# Mutating an antibody Fv against a bacterial DUF1330 domain-containing protein

Target, a bacterial DUF1330 domain-containing protein (residues unprefixed): MASGYWVMTFRSVSDQTGVDRYAAVAGPVIRAHGGRVLAAGLPSFSYEAGTMQRVAIVEFSNLEAADAAYRSPEYQAAVQYLVGAAERDVRIVEGT

Starting Fv (heavy chain H: and light chain L:, each numbered sequentially): VH: QVQLVQSGAEVKKPGASVKVSCKGSGYTFRKYIIHWVRQAPGQRLEWIGEIIPRSGLTKYNQKFKGRVTLTVDISASTAYMELSSLRSEDTAVYYCARLASYGELVFLDIWGQGTLVTVSS VL: DVVMTQSPLSLPVTPGEPASISCRSSQSLENWDGRNVLNWYLQKPGQSPQLLIYGASNRASGVPDRFSGSGSGTDFTLKISRVEAEDVGVYYCMQIAGVSPTFGQGTKVEIK

All structures and binding outcomes here are computed predictions, not measurements.

## 1. Mutant H:H35K/H:S55R

Problem: Does H:H35K/H:S55R leave predicted binding unchanged?

Solution: No, predicted binding goes down, so the starting design stays. H:His35 grazes target Arg21. Lysine puts a like charge beside that arginine, whose salt bridge with H:Glu50 disappears. H:Arg55 reaches target Val83 and Gly84, where serine has no lasting contact. Repulsion plausibly outweighs this gain, but neither mutation is tested alone.

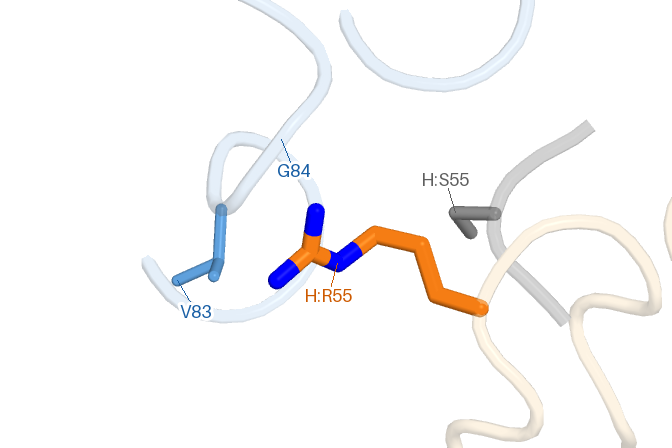
H:S55R near target Val83 and Gly84, with the old side chain gray, the new one orange and target residues blue. These views use one predicted model apiece and draw its polar contacts as dashes; the text goes by what most predictions agree on, which may be fewer bonds.

## 2. Mutant L:E30L

Problem: Is L:E30L a predicted improvement over the running best?

Solution: Yes, it is a modelled improvement and is carried forward. L:Glu30 forms a salt bridge with target Arg31, whereas leucine hydrogen-bonds to it through the backbone. Heavy-chain contacts also rearrange, with H:Ile52 meeting target Tyr81, so the benefit may lie in how the whole Fv sits.

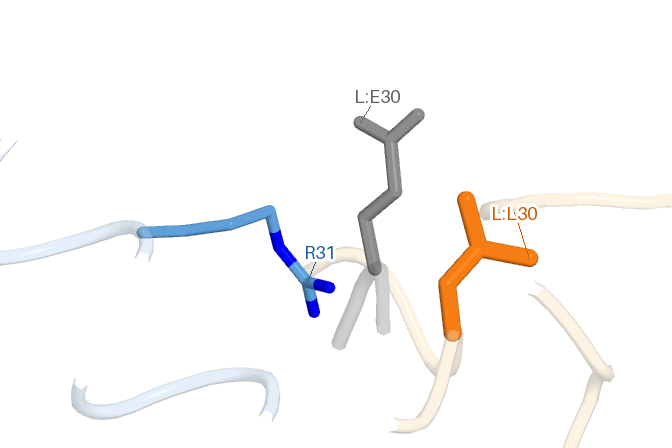
L:E30L beside target Arg31.

## 3. Mutant L:G98R

Problem: Would ordering L:G98R be expected to give a better binder?

Solution: Yes, a better binder is predicted, and it becomes the running best. Both residues hydrogen-bond to target Arg21 through the backbone. The pose shifts, bringing H:Ile33 against target Thr17 and H:Glu50 against Arg21 while other contacts lapse. No specific contact of the new side chain explains the gain.

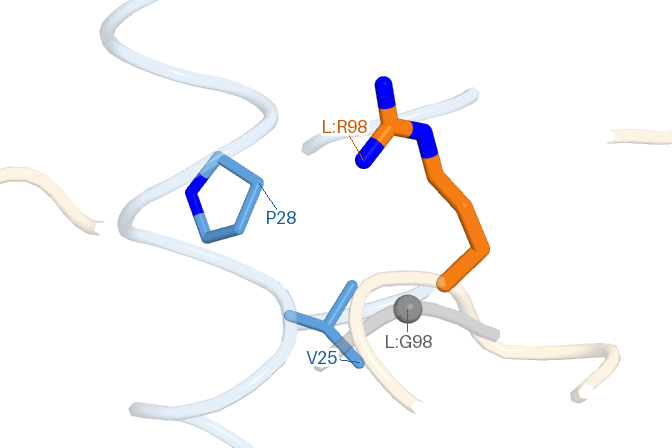
L:G98R near target Val25 and Pro28.

## 4. Mutant L:R98L

Problem: Would L:R98L count as affinity-maturing in the model?

Solution: No, it sharply erodes predicted affinity, and arginine stays. Leucine keeps the backbone bond to target Arg21 and rests against Pro28, but H:Val106 loses target Ala24 and L:Trp32 loses its bond to Arg31. A branched hydrophobic side chain here may unsettle neighboring loops.

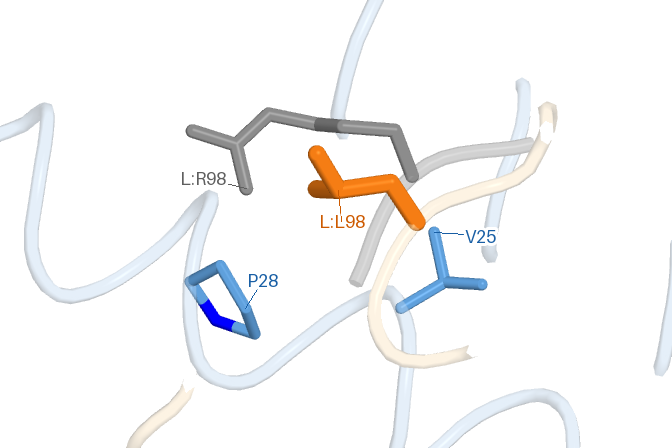
L:R98L near target Val25 and Pro28.

## 5. Mutant L:D33W

Problem: What impact does L:D33W have on computed binding strength?

Solution: Computed strength is essentially unaffected, and the mutation is dropped. L:Asp33 only brushes target Arg31, while tryptophan lies against Ala40 and Arg54. The heavy chain both gains and loses contacts, which may offset the added packing.

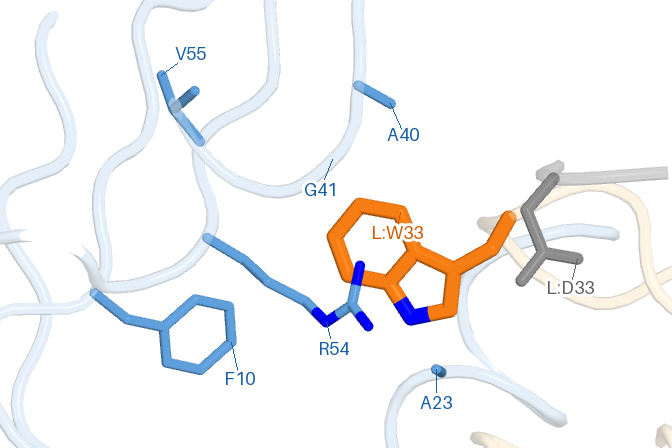
L:D33W, with the old binder overlaid on the new pose, near target Ala23, Ala40, Gly41 and Arg54.

## 6. Mutant L:W32D

Problem: In which direction does L:W32D shift predicted affinity?

Solution: Downward; affinity is expected to drop, so the running best stands. L:Trp32 covers target Ala26, Gly27, Val37 and Ala40, and its backbone bonds to Arg31. Aspartate retains only Val37. This nonpolar patch probably offers a carboxylate little in return for shedding water.

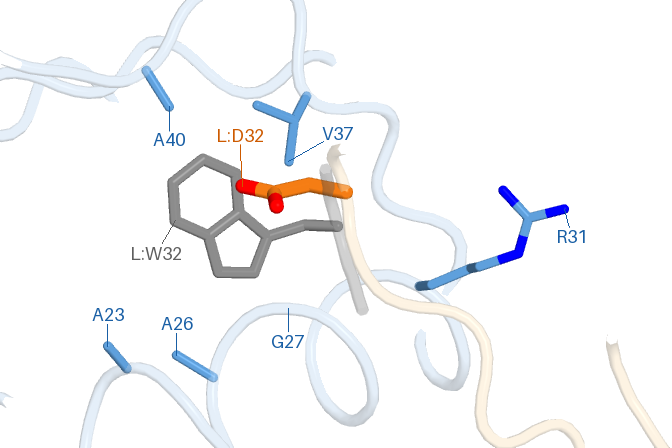
L:W32D among target Ala26, Gly27, Arg31, Val37 and Ala40.

## 7. Mutant L:N31D

Problem: Does L:N31D leave modelled binding unchanged?

Solution: Yes, modelled binding is about the same, and asparagine stays. Both residues touch target Pro28 and bond to Arg31 through the backbone, and aspartate adds Gly27. Their similar size and polarity may matter more than charge.

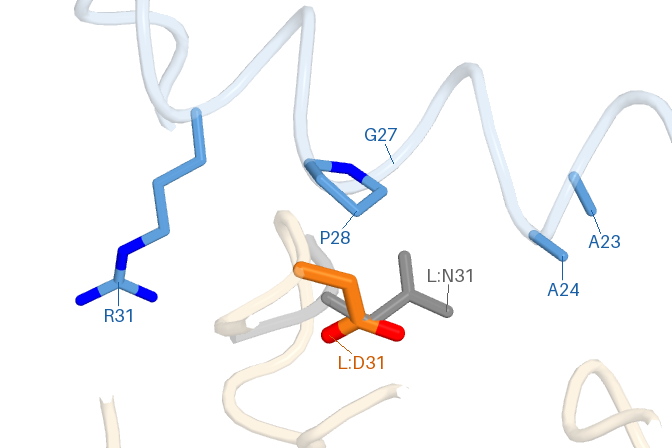
L:N31D near target Gly27, Pro28 and Arg31.

## 8. Mutant L:W32L

Problem: Is L:W32L expected to improve on the running best?

Solution: Yes, it is a predicted improvement and is kept. Leucine retains target Gly27 and Val37, gives up tryptophan's other contacts, and settles against Ala23 with a backbone-to-backbone hydrogen bond. Given aspartate's result, shrinking alone seems insufficient: a smaller side chain that remains hydrophobic may let the loop approach the helix.

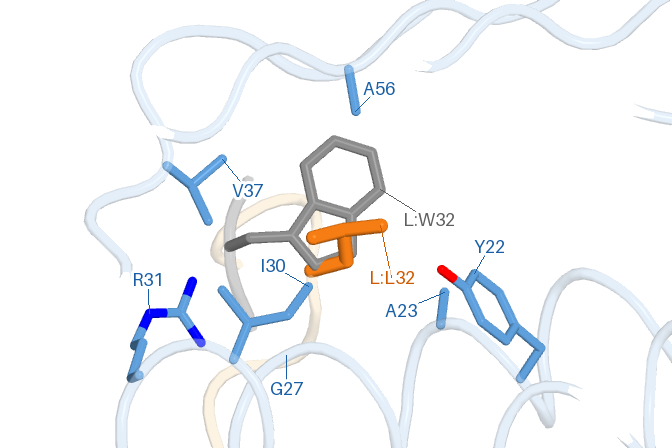
L:W32L, with the old binder overlaid on the new pose, near target Ala23, Gly27 and Val37.

## 9. Mutant H:R54K

Problem: Would ordering H:R54K give a better predicted binder?

Solution: No, an equivalent binder is predicted, so arginine remains. Either side chain merely skims target Ser14 and Gly84. Exchanging positive residues at this loose edge apparently matters little.

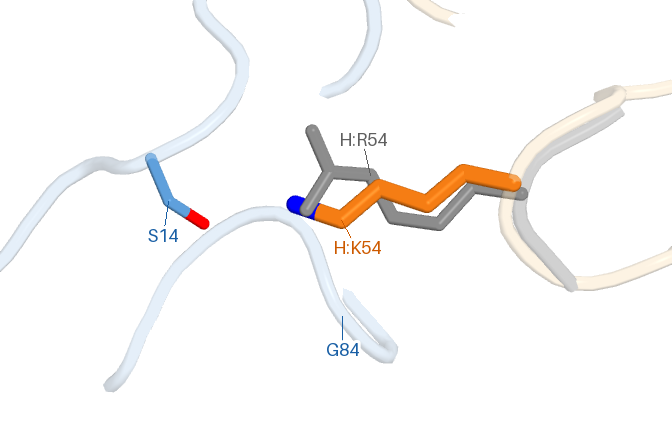
H:R54K near target Ser14 and Gly84.

## 10. Mutant H:A100G/L:R98S

Problem: Would H:A100G/L:R98S be expected to mature affinity?

Solution: No, computed affinity stays flat, and the pair is not adopted. H:Gly100, like alanine, hardly reaches target Thr17. L:Ser98 gives up arginine's contact with target Pro28 but preserves the backbone bond to Arg21. The long side chain looks dispensable, though the two mutations could mask each other.

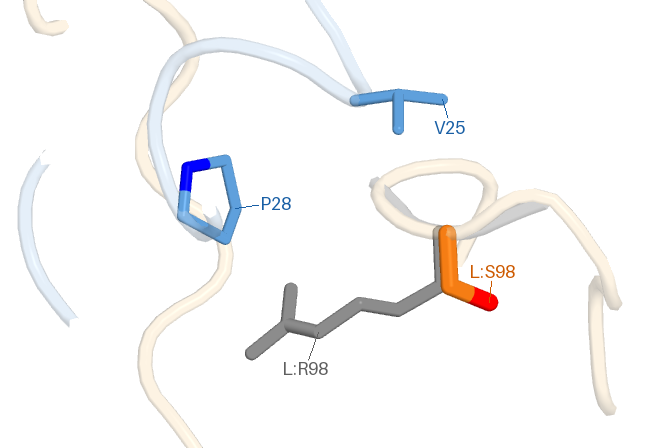
L:R98S near target Val25 and Pro28.

## 11. Mutant H:E104Y

Problem: How does H:E104Y affect predicted binding strength?

Solution: Predicted strength is about the same, and glutamate stays. H:Glu104 sits at the fringe of target Asp20 and Arg54, while tyrosine leans on Arg54. Aromatic rings often pair well with arginine, but this contact brings no evident benefit.

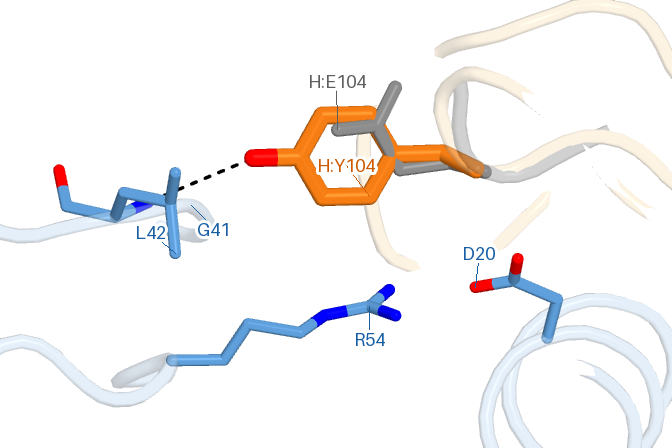
H:E104Y near target Asp20, Gly41, Leu42 and Arg54.

## 12. Mutant H:V106W

Problem: Which way does H:V106W move modelled affinity?

Solution: Steeply downward in the prediction, so valine stays. H:Val106 fits against Asp20 on the target helix. The mutant yields no reliable pose, so its contacts cannot be read. The likeliest inference is that tryptophan is too bulky here.

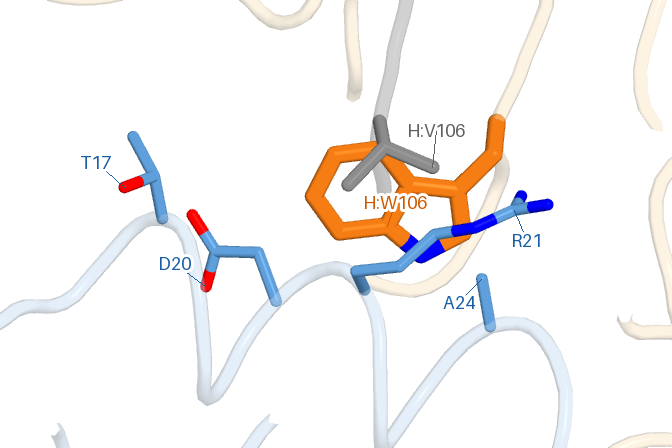
H:V106W near target Thr17, Asp20, Arg21 and Ala24.

## 13. Mutant L:D33Y/L:R98S

Problem: Does L:D33Y/L:R98S leave computed binding unchanged?

Solution: No, computed binding goes up, and both mutations are carried forward. L:Tyr33 trades aspartate's salt bridge with target Arg54 for packing across Ala23, Ala40, Gly41 and Arg54. L:Ser98 again keeps the Arg21 bond and loses Pro28, while L:Leu32 releases target Gly27 and Val37. Tyrosine's broad contact is a tempting explanation, but it is not tested alone, and tryptophan here is neutral in an earlier background.

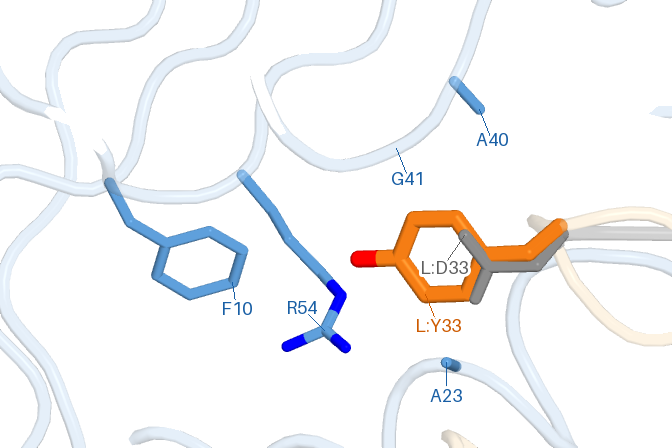
L:D33Y among target Phe10, Ala23, Ala40, Gly41 and Arg54.

## 14. Mutant L:N31F

Problem: Is L:N31F a modelled improvement over the running best?

Solution: No, it is a large predicted step backward and is discarded. L:Asn31 now lightly touches target Ala23, Ala24, Gly27 and Arg31. Phenylalanine presses on the first three, while hydrogen bonds from H:Ser101 to target Thr17 and H:Arg54 to Gly84 vanish. The ring may wedge the Fv out of position.

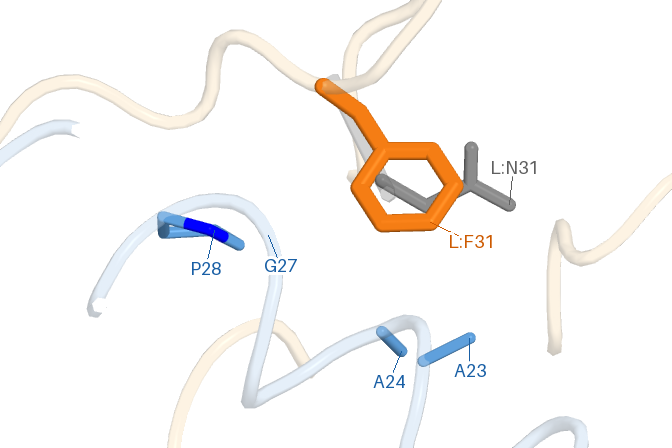
L:N31F near target Ala23, Ala24, Gly27 and Pro28.

## 15. Mutant L:N31V

Problem: Would ordering L:N31V be expected to give a better binder?

Solution: No, a far worse binder is predicted, and asparagine stays. Valine replaces asparagine's glancing contacts with packing on target Ala24 and a backbone bond to Arg31, which does not explain the loss. With aspartate tolerated earlier and both hydrophobic residues penalized, polarity may support this loop's shape.

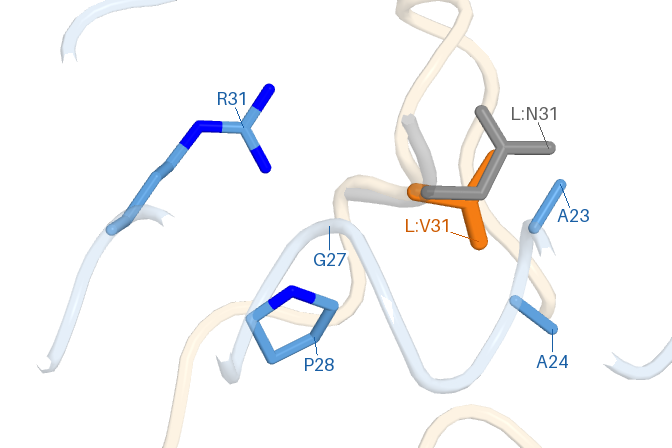
L:N31V near target Ala24, Gly27 and Arg31.

## 16. Mutant H:E104N

Problem: Would the model count H:E104N as affinity-maturing?

Solution: No, predicted affinity stays flat, and the running best is unchanged. H:Glu104 now lies against target Arg54 in a salt bridge, which asparagine replaces with a hydrogen bond. Together with the tyrosine mutant, this suggests the negative charge is optional.

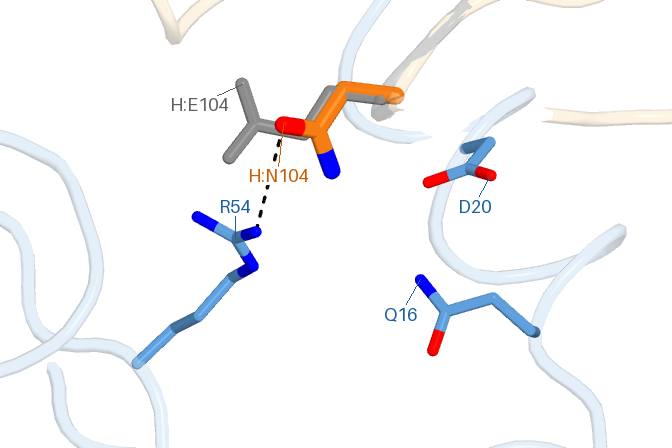
H:E104N near target Gln16, Asp20 and Arg54.

## 17. Mutant H:I33N

Problem: What does H:I33N do to modelled binding strength?

Solution: Modelled strength is essentially unaffected, and isoleucine is retained. H:Ile33 rests on target Thr17 and Arg21, whereas asparagine scarcely reaches Arg21. That packing apparently contributes little.

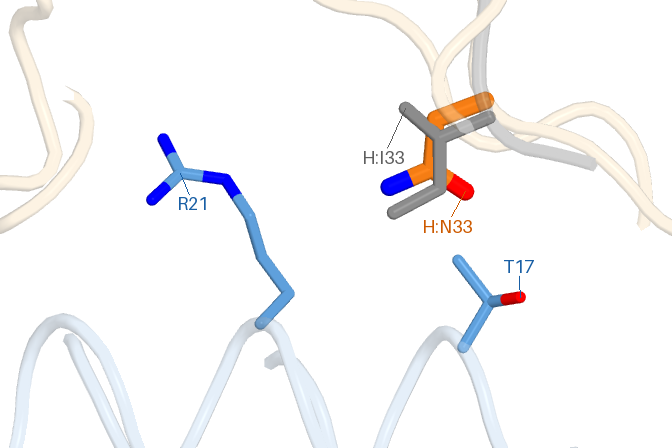
H:I33N near target Thr17 and Arg21.

## What the predictions favor

The overall best design, mutant 13, has this sequence: VH: QVQLVQSGAEVKKPGASVKVSCKGSGYTFRKYIIHWVRQAPGQRLEWIGEIIPRSGLTKYNQKFKGRVTLTVDISASTAYMELSSLRSEDTAVYYCARLASYGELVFLDIWGQGTLVTVSS VL: DVVMTQSPLSLPVTPGEPASISCRSSQSLLNLYGRNVLNWYLQKPGQSPQLLIYGASNRASGVPDRFSGSGSGTDFTLKISRVEAEDVGVYYCMQIASVSPTFGQGTKVEIK

It differs from the start by L:E30L/L:W32L/L:D33Y/L:G98S and is predicted to bind far better, with a confidently modelled interface.

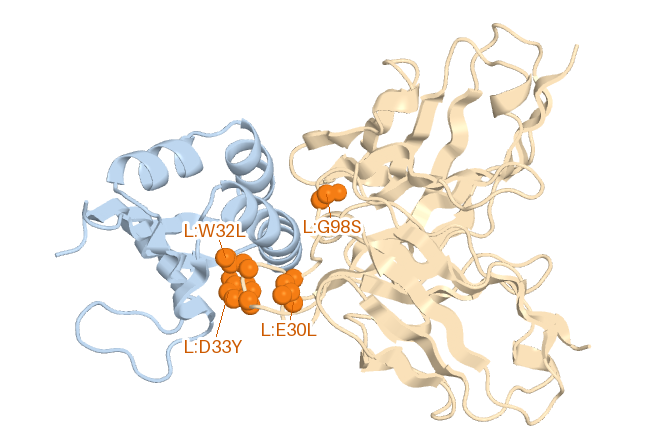
The whole final complex, with the target pale blue, the binder pale orange and side chains that differ from the start as orange spheres.

The predictions favor a binder that surrounds target Arg21 with an acidic partner, H:Glu50, and backbone hydrogen bonds from L:Ile96 and L:Ser98. Along the same helix, small polar H:Ser101 bonds to Thr17 and Asp20, and compact H:Val106 rests on Asp20. H:Glu50, H:Ile52, H:Leu57 and H:Lys59 hold a second patch at target Gln80 and Tyr81.

In the first light-chain binding loop, they favor leucine at L:30 and L:32, a small polar residue at L:31, and tyrosine at L:33 when paired with serine at L:98. Positions H:33, H:54 and H:104 tolerate the replacements tried, without gain.

They disfavor hydrophobic residues at L:31, aspartate at L:32, leucine at L:98, tryptophan at H:106 and, less certainly, a positive charge at H:35 beside target Arg21.